# Reading a minibinder's interface with an endolysin, mutation by mutation

The target is an endolysin, a type of enzyme that bacteriophages use to break down the bacterial cell wall. The site spans helices and loops, offering charged side chains, hydrophobic patches and exposed backbone to a 68-residue helical minibinder. All structures and binding outcomes here are computed, and none is measured.

Target sequence: MSNRNISNNGIKFTAAFEGFRGTAYKATKNEKYFTIGYGHYGADVKEGQKITEGQGLLLLHKDMAKAVAAVDAVAHPTLNQSQFDAMCDLVYNAGAGVIAASTGTGQALRKGDVATLRNKLTQFHYQNGKSLLGLRRRAAGRVALFDGMLWQQAEAIGRGAK

Starting binder sequence: MSEFEKRRTVRIALARILAGGDETLEDAKKKLKEMGYKNLEKKKKIAIKAEEEGVEFRDVFESFLKNK

The predicted pose of the binder on its target:
């Protein structure tokens, strides 16, 4: 039975690309609830609420729990922490469907074929033509995270991509 | 499904459509259409242009929520 979790390095990478808002806000005026922190949205967020980055990271840990569990359920035990962290960011951003058993990424993840897995990460956002710059940048940073870089370096690499 | 999970579902599907990947693209399109989002190809073009002008993905997503 596995009980792996995203590391502090991994969650700070995700946090950097989600972006921090320390005061509760509504993305649209007609939304039912407020958003705060690193994209946390729900009935628990109060108008005027303020939080620190540390409190935001705690919320992000809770919000990522399903993505982390989805990766842990199928990831080969030989993946190192950095590789596991990168897969958690991928699933949180792009959904658990991208690691389904029917996908090349999901198959590589289950086999522990980290070379194929890395290759899938480098090509993730370019297979069918145009893609959004911010998603390309996050994908490039995610490869650096997969390779074992600290989140500050991985973020810088990602944001420098064109 | 919590309200957070519903919002994540929209953001994830949008990320898949804008990323241009092939493994989950049609499921993402179907999910957004079921949730009432229309004109996805037009919205994709608008989003790509906005990002070329420096708009971050979070802002693209929030604008998408406005213009269902």
């Amino acid at each position: 039975m596995s009980n792996r979790n995203i590391s502090n390095n991994g969650i700070k990478f995700t946090a950097a690309f989600e972006g921090f808002r320390g005061t509760a806000y509504k993305a649209t005026k007609n939304e039912k609830y407020f958003t705060i922190g690193y994209g946390h949205y729900g009935a628990d967020v109060k108008e005027g609420q303020k939080i620190t980055e540390g409190q935001g990271l705690l919320l992000l840990h809770k919000d990522m729990a399903k993505a982390v569990a989805a990766v842990d359920a199928v990831a080969h035990p030989t993946l190192n922490q950095s590789q596991f962290d990168a897969m958690c960011d991928l699933v949180y951003n792009a959904g658990a469907g991208v690691i389904a058993a029917s996908t090349g990424t999901g198959q590589a993840l289950r086999k522990g074929d980290v070379a194929t897995l890395r290759n899938k990460l480098t090509q993730f956002h370019y297979q069918n033509g145009k893609s959004l710059l911010g998603l390309r940048r996050r994908a490039a940073g995610r490869v650096a995270l997969f390779d074992g870089m600290l989140w500050q370096q991985a973020e810088a690499i990602g944001r420098g991509a064109k | 499904m919590s309200e957070f999970e519903k919002r994540r579902t929209v953001r994830i599907a949008l990320a898949r459509i804008l990323a241009g990947g092939d493994e989950t693209l049609e499921d993402a399109k179907k999910k957004l259409k079921e949730m009432g989002y229309k004109n996805l190809e037009k919205k994709k073009k608008i989003a790509i242009k906005a990002e070329e002008e420096g708009v971050e993905f979070r802002d693209v997503f929030e604008s998408f929520l406005k213009n269902k």

Each variant is made from, and compared with, the baseline: the best design so far.

## K66S

What happens when Lys66, in binder helix 4, shrinks to serine? K66S is predicted to bind worse. Both side chains rest against target Thr28. Elsewhere, binder Ala19 and Gly20 gain hydrogen bonds to target Gln127, while binder Phe4 and Phe57 lose contact with target Tyr41 and Leu135, respectively. The lost packing may outweigh the new bonds.

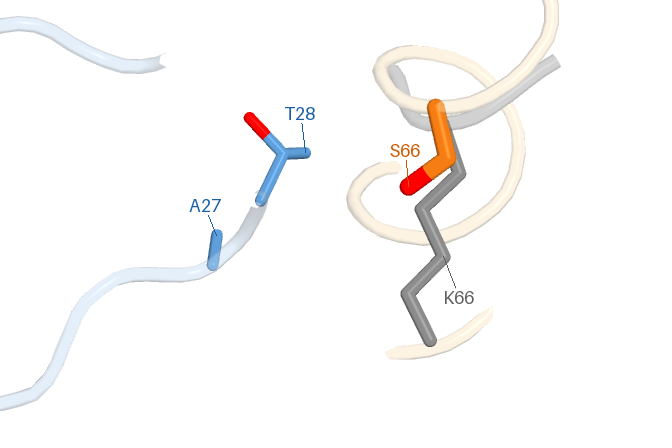
K66S beside target Ala27 and Thr28, with the old side chain gray, the new one orange and target residues blue. Each close-up shows one of several predicted models, with close polar atoms joined by dashes; a bond that most other predictions lack is treated as absent in the text.

## K66T

How does threonine do in the same place? K66T is also predicted to bind worse. It still touches target Thr28, and binder Arg58 gains a contact with target Arg21, so the contacts do not explain the decline. Lysine may suit the helix better than either short, polar replacement, and it stays.

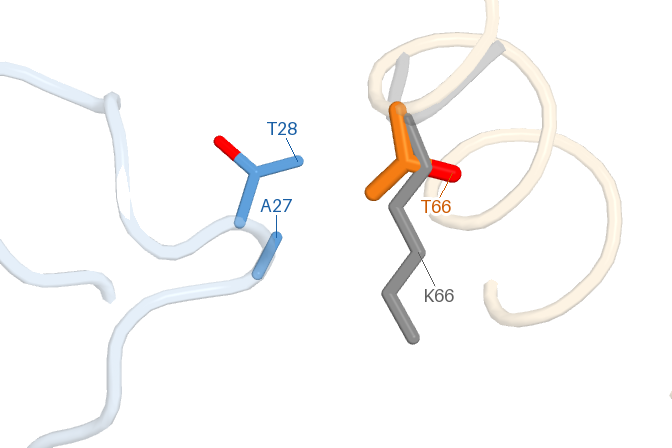
K66T beside target Ala27 and Thr28.

## E51P

What does proline do in place of Glu51, in binder helix 3? Predicted binding is far worse with E51P. The glutamate lies against target Leu132 and Leu133 and hydrogen-bonds to the backbone of Leu133 and Gly134. The variant cannot be placed reliably, so its contacts are unknown. Proline lacks a backbone NH and may distort the helix.

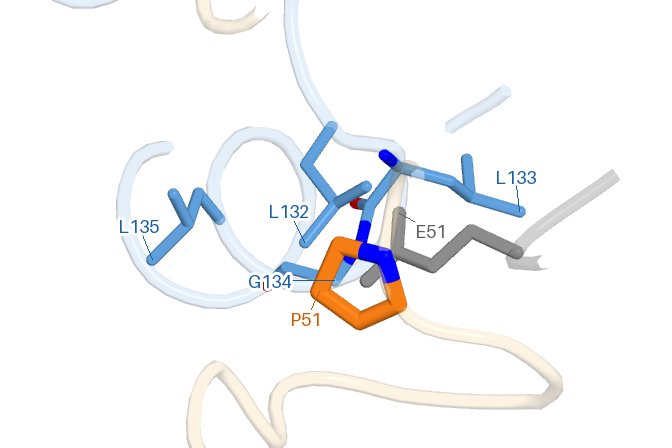
E51P overlaid on the baseline pose, with target Leu132 through Leu135.

## E51R

Suppose binder Glu51 reverses its charge instead? E51R is predicted to bind far worse, and no dependable arrangement replaces the glutamate's backbone hydrogen bonds. A long, positive side chain may be a poor match for this leucine-rich stretch, which leads into target Arg137 and Arg138.

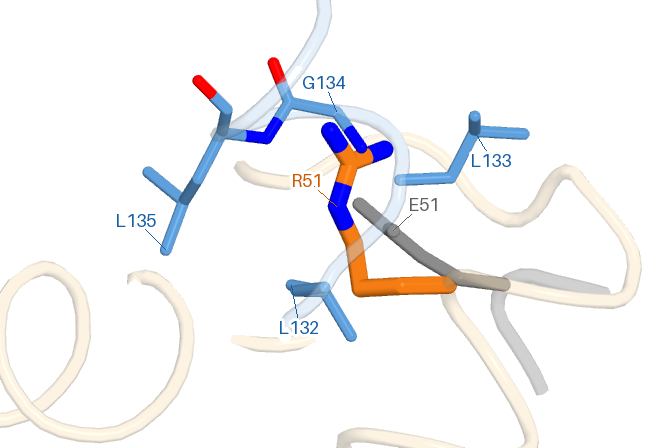
E51R overlaid on the baseline pose, with target Leu132 through Leu135.

## L18N

What if Leu18, at the end of binder helix 1, becomes polar? The L18N variant is predicted to bind far worse. Leu18 meets target Leu132 through both packing and a hydrogen bond between backbones, whereas the variant's position is uncertain. Asparagine has the same backbone groups, so the cost probably lies in setting an amide against a hydrophobic neighbor.

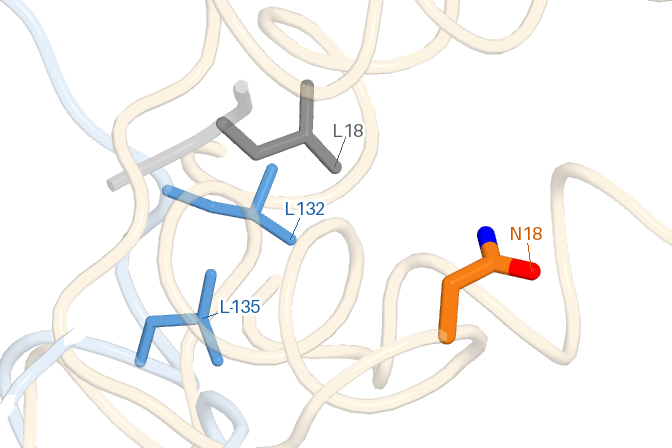
L18N overlaid on the baseline pose, with target Leu132 and Leu135.

## L65F

How does an aromatic ring fare at Leu65, in binder helix 4? L65F is predicted to bind far worse. The leucine only grazes target Ala27, Thr28 and Glu31, yet with phenylalanine no convincing complex emerges. The ring may be hard to accommodate, though such faint contacts say little.

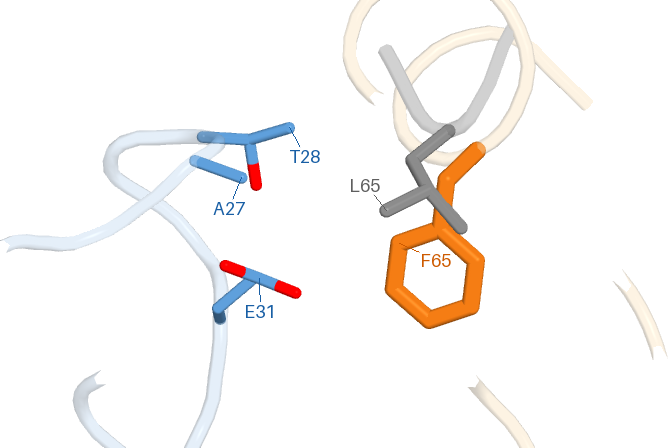
L65F overlaid on the baseline pose, with target Ala27, Thr28 and Glu31.

## E62F

And phenylalanine at binder Glu62, a turn earlier in that helix? With E62F, the design is predicted to bind far worse. Glu62 hydrogen-bonds to target Tyr25 and sits against Tyr25 and Ala27; the variant has no trustworthy placement. Phenylalanine removes both charge and hydrogen-bonding ability, and either could matter.

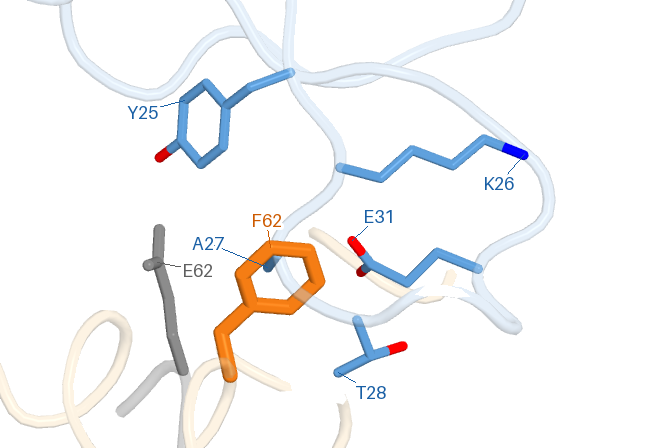
E62F overlaid on the baseline pose, with target Tyr25 through Thr28 and Glu31.

## T24L

What comes of making the binder's loop residue Thr24 more hydrophobic? T24L is predicted to bind about as well as the baseline, and is not carried forward. Leucine touches target Val98 just as threonine does, while binder Arg16 loses its contact with target Ala94. The larger side chain finds no new partner, which may be why little changes.

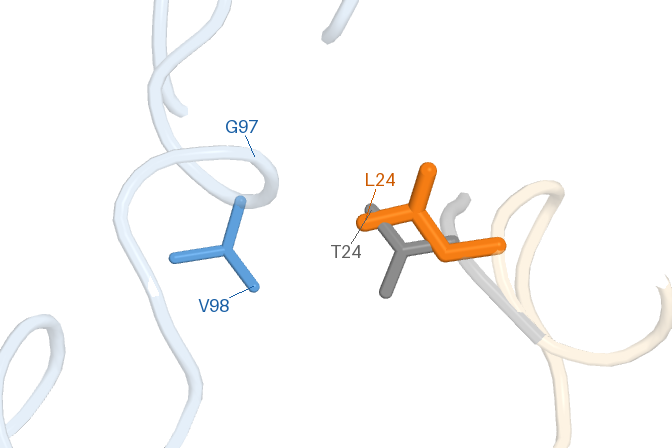
T24L beside target Gly97 and Val98.

## R7K

What follows when Arg7, in binder helix 1, is exchanged for another positive residue? R7K is predicted to bind far worse. Arginine forms a salt bridge with target Glu31 and leans on Tyr41, while the lysine variant's binding mode is unresolved. Charge alone appears insufficient: arginine's flat guanidinium group can pair with a carboxylate and also offers a broad surface to an aromatic ring.

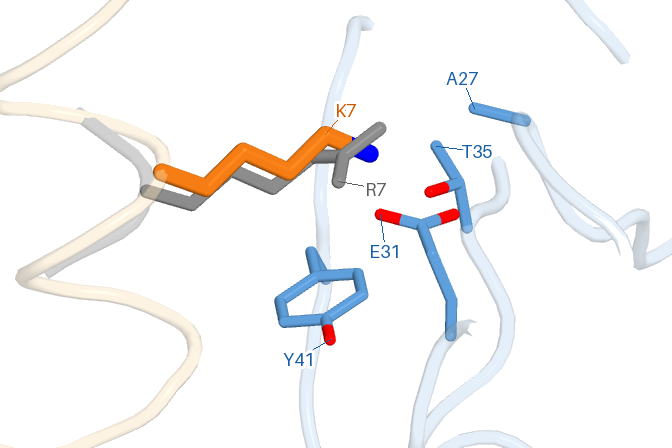
R7K overlaid on the baseline pose, with target Ala27, Glu31, Thr35 and Tyr41.

## G20H

What if Gly20, in the loop after binder helix 1, acquires a side chain? The prediction for G20H is far worse binding. Glycine merely brushes target Gln127, and the variant cannot be positioned with confidence, so contacts offer little explanation. The loop may need glycine's flexibility or its small size.

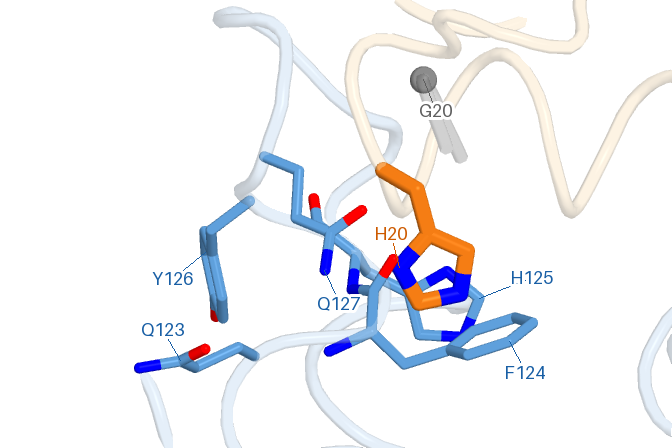
G20H overlaid on the baseline pose, with target Gln123 through Gln127.

## R8W

How does tryptophan compare with Arg8 in binder helix 1? R8W is predicted to bind far worse. Arg8 makes a salt bridge with target Glu18, lies against Tyr92 and hydrogen-bonds to that tyrosine's backbone. The variant's contacts are too uncertain to read, but a bulky, neutral ring cannot supply the salt bridge, which is a likely part of the cost.

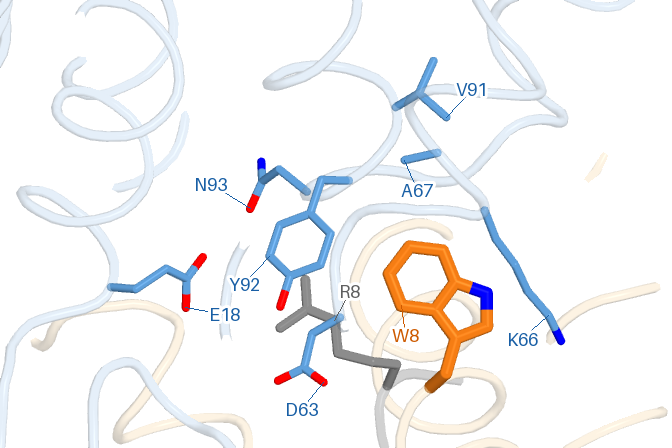
R8W among target Glu18, Asp63, Lys66, Ala67 and Val91 through Asn93.

## E62S

What does a small hydroxyl side chain do at binder Glu62? E62S is predicted to bind far worse, leaving no reliable picture of the complex. Serine can form hydrogen bonds, but it is neutral and may fall short of target Tyr25 and Ala27, which glutamate reaches.

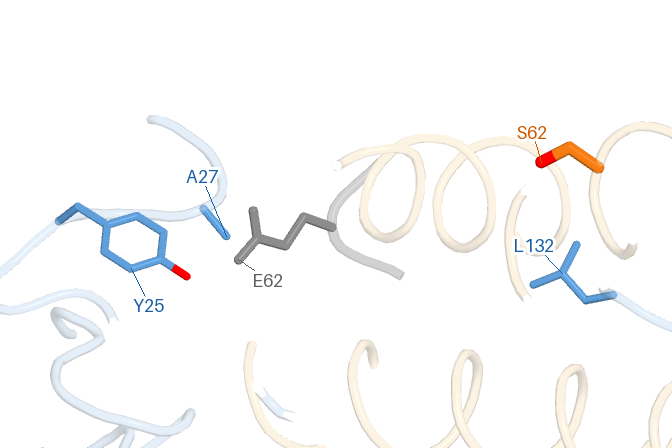
E62S overlaid on the baseline pose, with target Tyr25, Ala27 and Leu132.

## L65M

How about flexible methionine at binder Leu65? Mild as the swap looks, L65M is predicted to bind far worse. Its placement is doubtful, and leucine's slight contacts with target Ala27, Thr28 and Glu31 do not explain the loss. With two hydrophobic replacements faring poorly, leucine's branched shape may be what counts, perhaps within the binder's own fold.

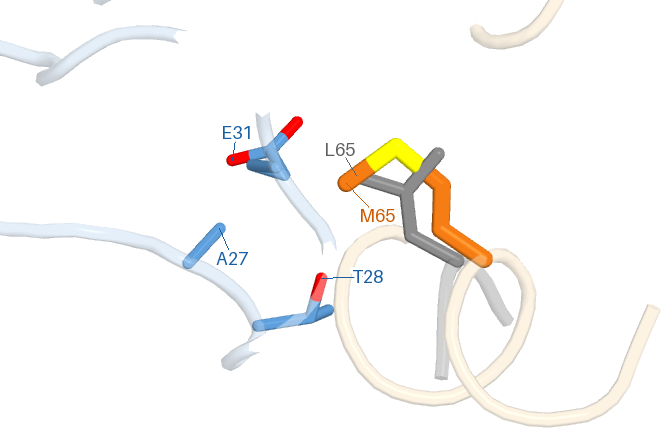
L65M beside target Ala27, Thr28 and Glu31.

## E62N

What if binder Glu62 becomes an amide? E62N is predicted to bind far worse, and whether any contact with target Tyr25 or Ala27 survives is unclear. Aromatic, hydroxyl and amide replacements share this outcome, suggesting that the position needs glutamate's charge, its reach or both.

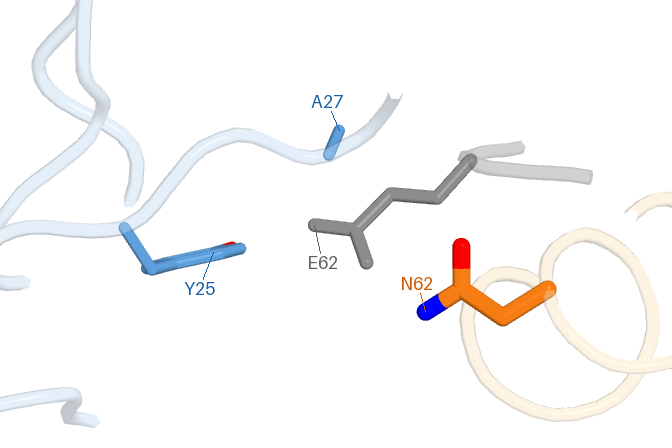
E62N overlaid on the baseline pose, with target Tyr25 and Ala27.

## I12Q

What happens when Ile12, in binder helix 1, turns polar? I12Q is predicted to bind far better and becomes the baseline. Isoleucine rests on target Ala94 and Gly95. Glutamine keeps those contacts, adds one with Asn93 and hydrogen-bonds to the backbone of Tyr92.

Small residues such as alanine and glycine leave nearby backbone accessible, and an amide can bond to it where a hydrocarbon cannot. That probably explains the gain, which comes even though binder Arg58 loses its hydrogen bond to target Tyr25.

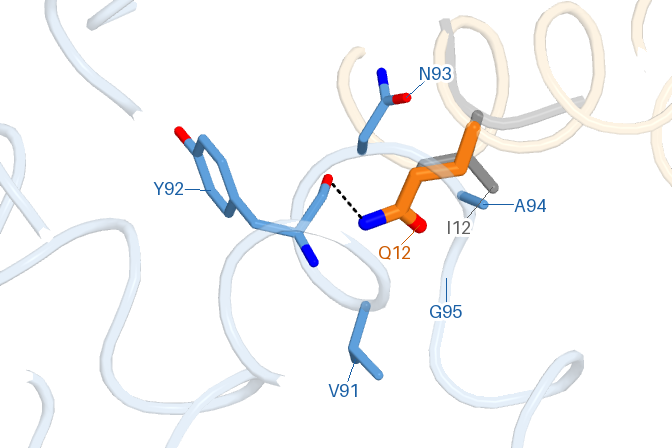
I12Q beside target Val91 through Gly95.

## E51L

With Gln12 in place, what does leucine do at binder Glu51? E51L is predicted to bind better, and joins I12Q in the baseline. Before the mutation, glutamate hydrogen-bonds to the backbone of target Gly134 and Leu135. Leucine instead nestles against Leu132, Gly134 and Leu135, while its own backbone bonds to that of Leu133 and Gly134.

Elsewhere, target Arg137 gains a hydrogen bond with the backbone of binder Gly54 and a salt bridge with binder Glu56, and binder Ala15 meets target Ala94. Binder Leu18 and Glu62 lose their packing against target Leu132 and Tyr25, respectively. Leucine plausibly suits this hydrophobic patch because it has neither arginine's charge nor proline's backbone constraints, although those two are tested only without Gln12.

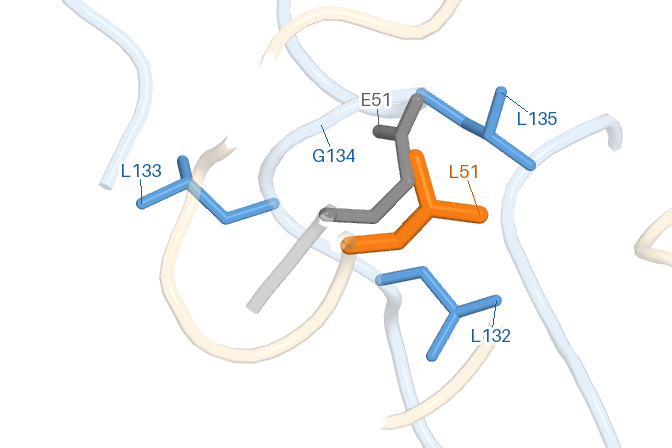
E51L beside target Leu132 through Leu135.

## I12Q and E51L together

The best design carries I12Q and E51L, and is predicted to bind far better than the start, with a confidently modelled interface.

Its sequence: MSEFEKRRTVRQALARILAGGDETLEDAKKKLKEMGYKNLEKKKKIAIKALEEGVEFRDVFESFLKNK

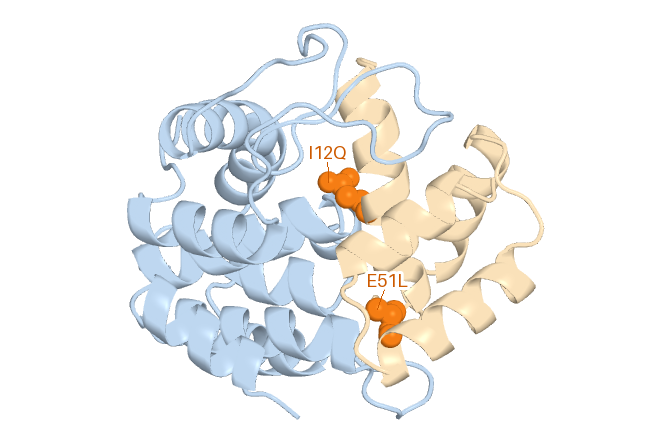
The whole final complex, with the target pale blue, the binder pale orange and the side chains changed by I12Q and E51L as orange spheres.

So what does this target want from a binder? Along binder helix 1, the predictions favor long polar side chains that both pack and bond: arginine at position 7 for target Glu31 and Tyr41, arginine at 8 for target Glu18 and Tyr92, and glutamine at 12 for the target backbone at Val91 and Tyr92. At binder position 51 they favor leucine, facing the target's hydrophobic stretch from Leu132 to Leu135.

They also favor keeping binder Leu18, Gly20, Glu62, Leu65 and Lys66, for less certain reasons. In the best design, for example, Glu62 touches only target Ala27, so its earlier bond to Tyr25 may not be the whole story. Binder position 24 accepts threonine or leucine about equally.

The changes to avoid, by these predictions, are lysine at binder position 7, tryptophan at 8, asparagine at 18, histidine at 20, and proline or arginine at 51. In helix 4, they are neutral replacements for Glu62, phenylalanine or methionine for Leu65, and short hydroxyl side chains for Lys66.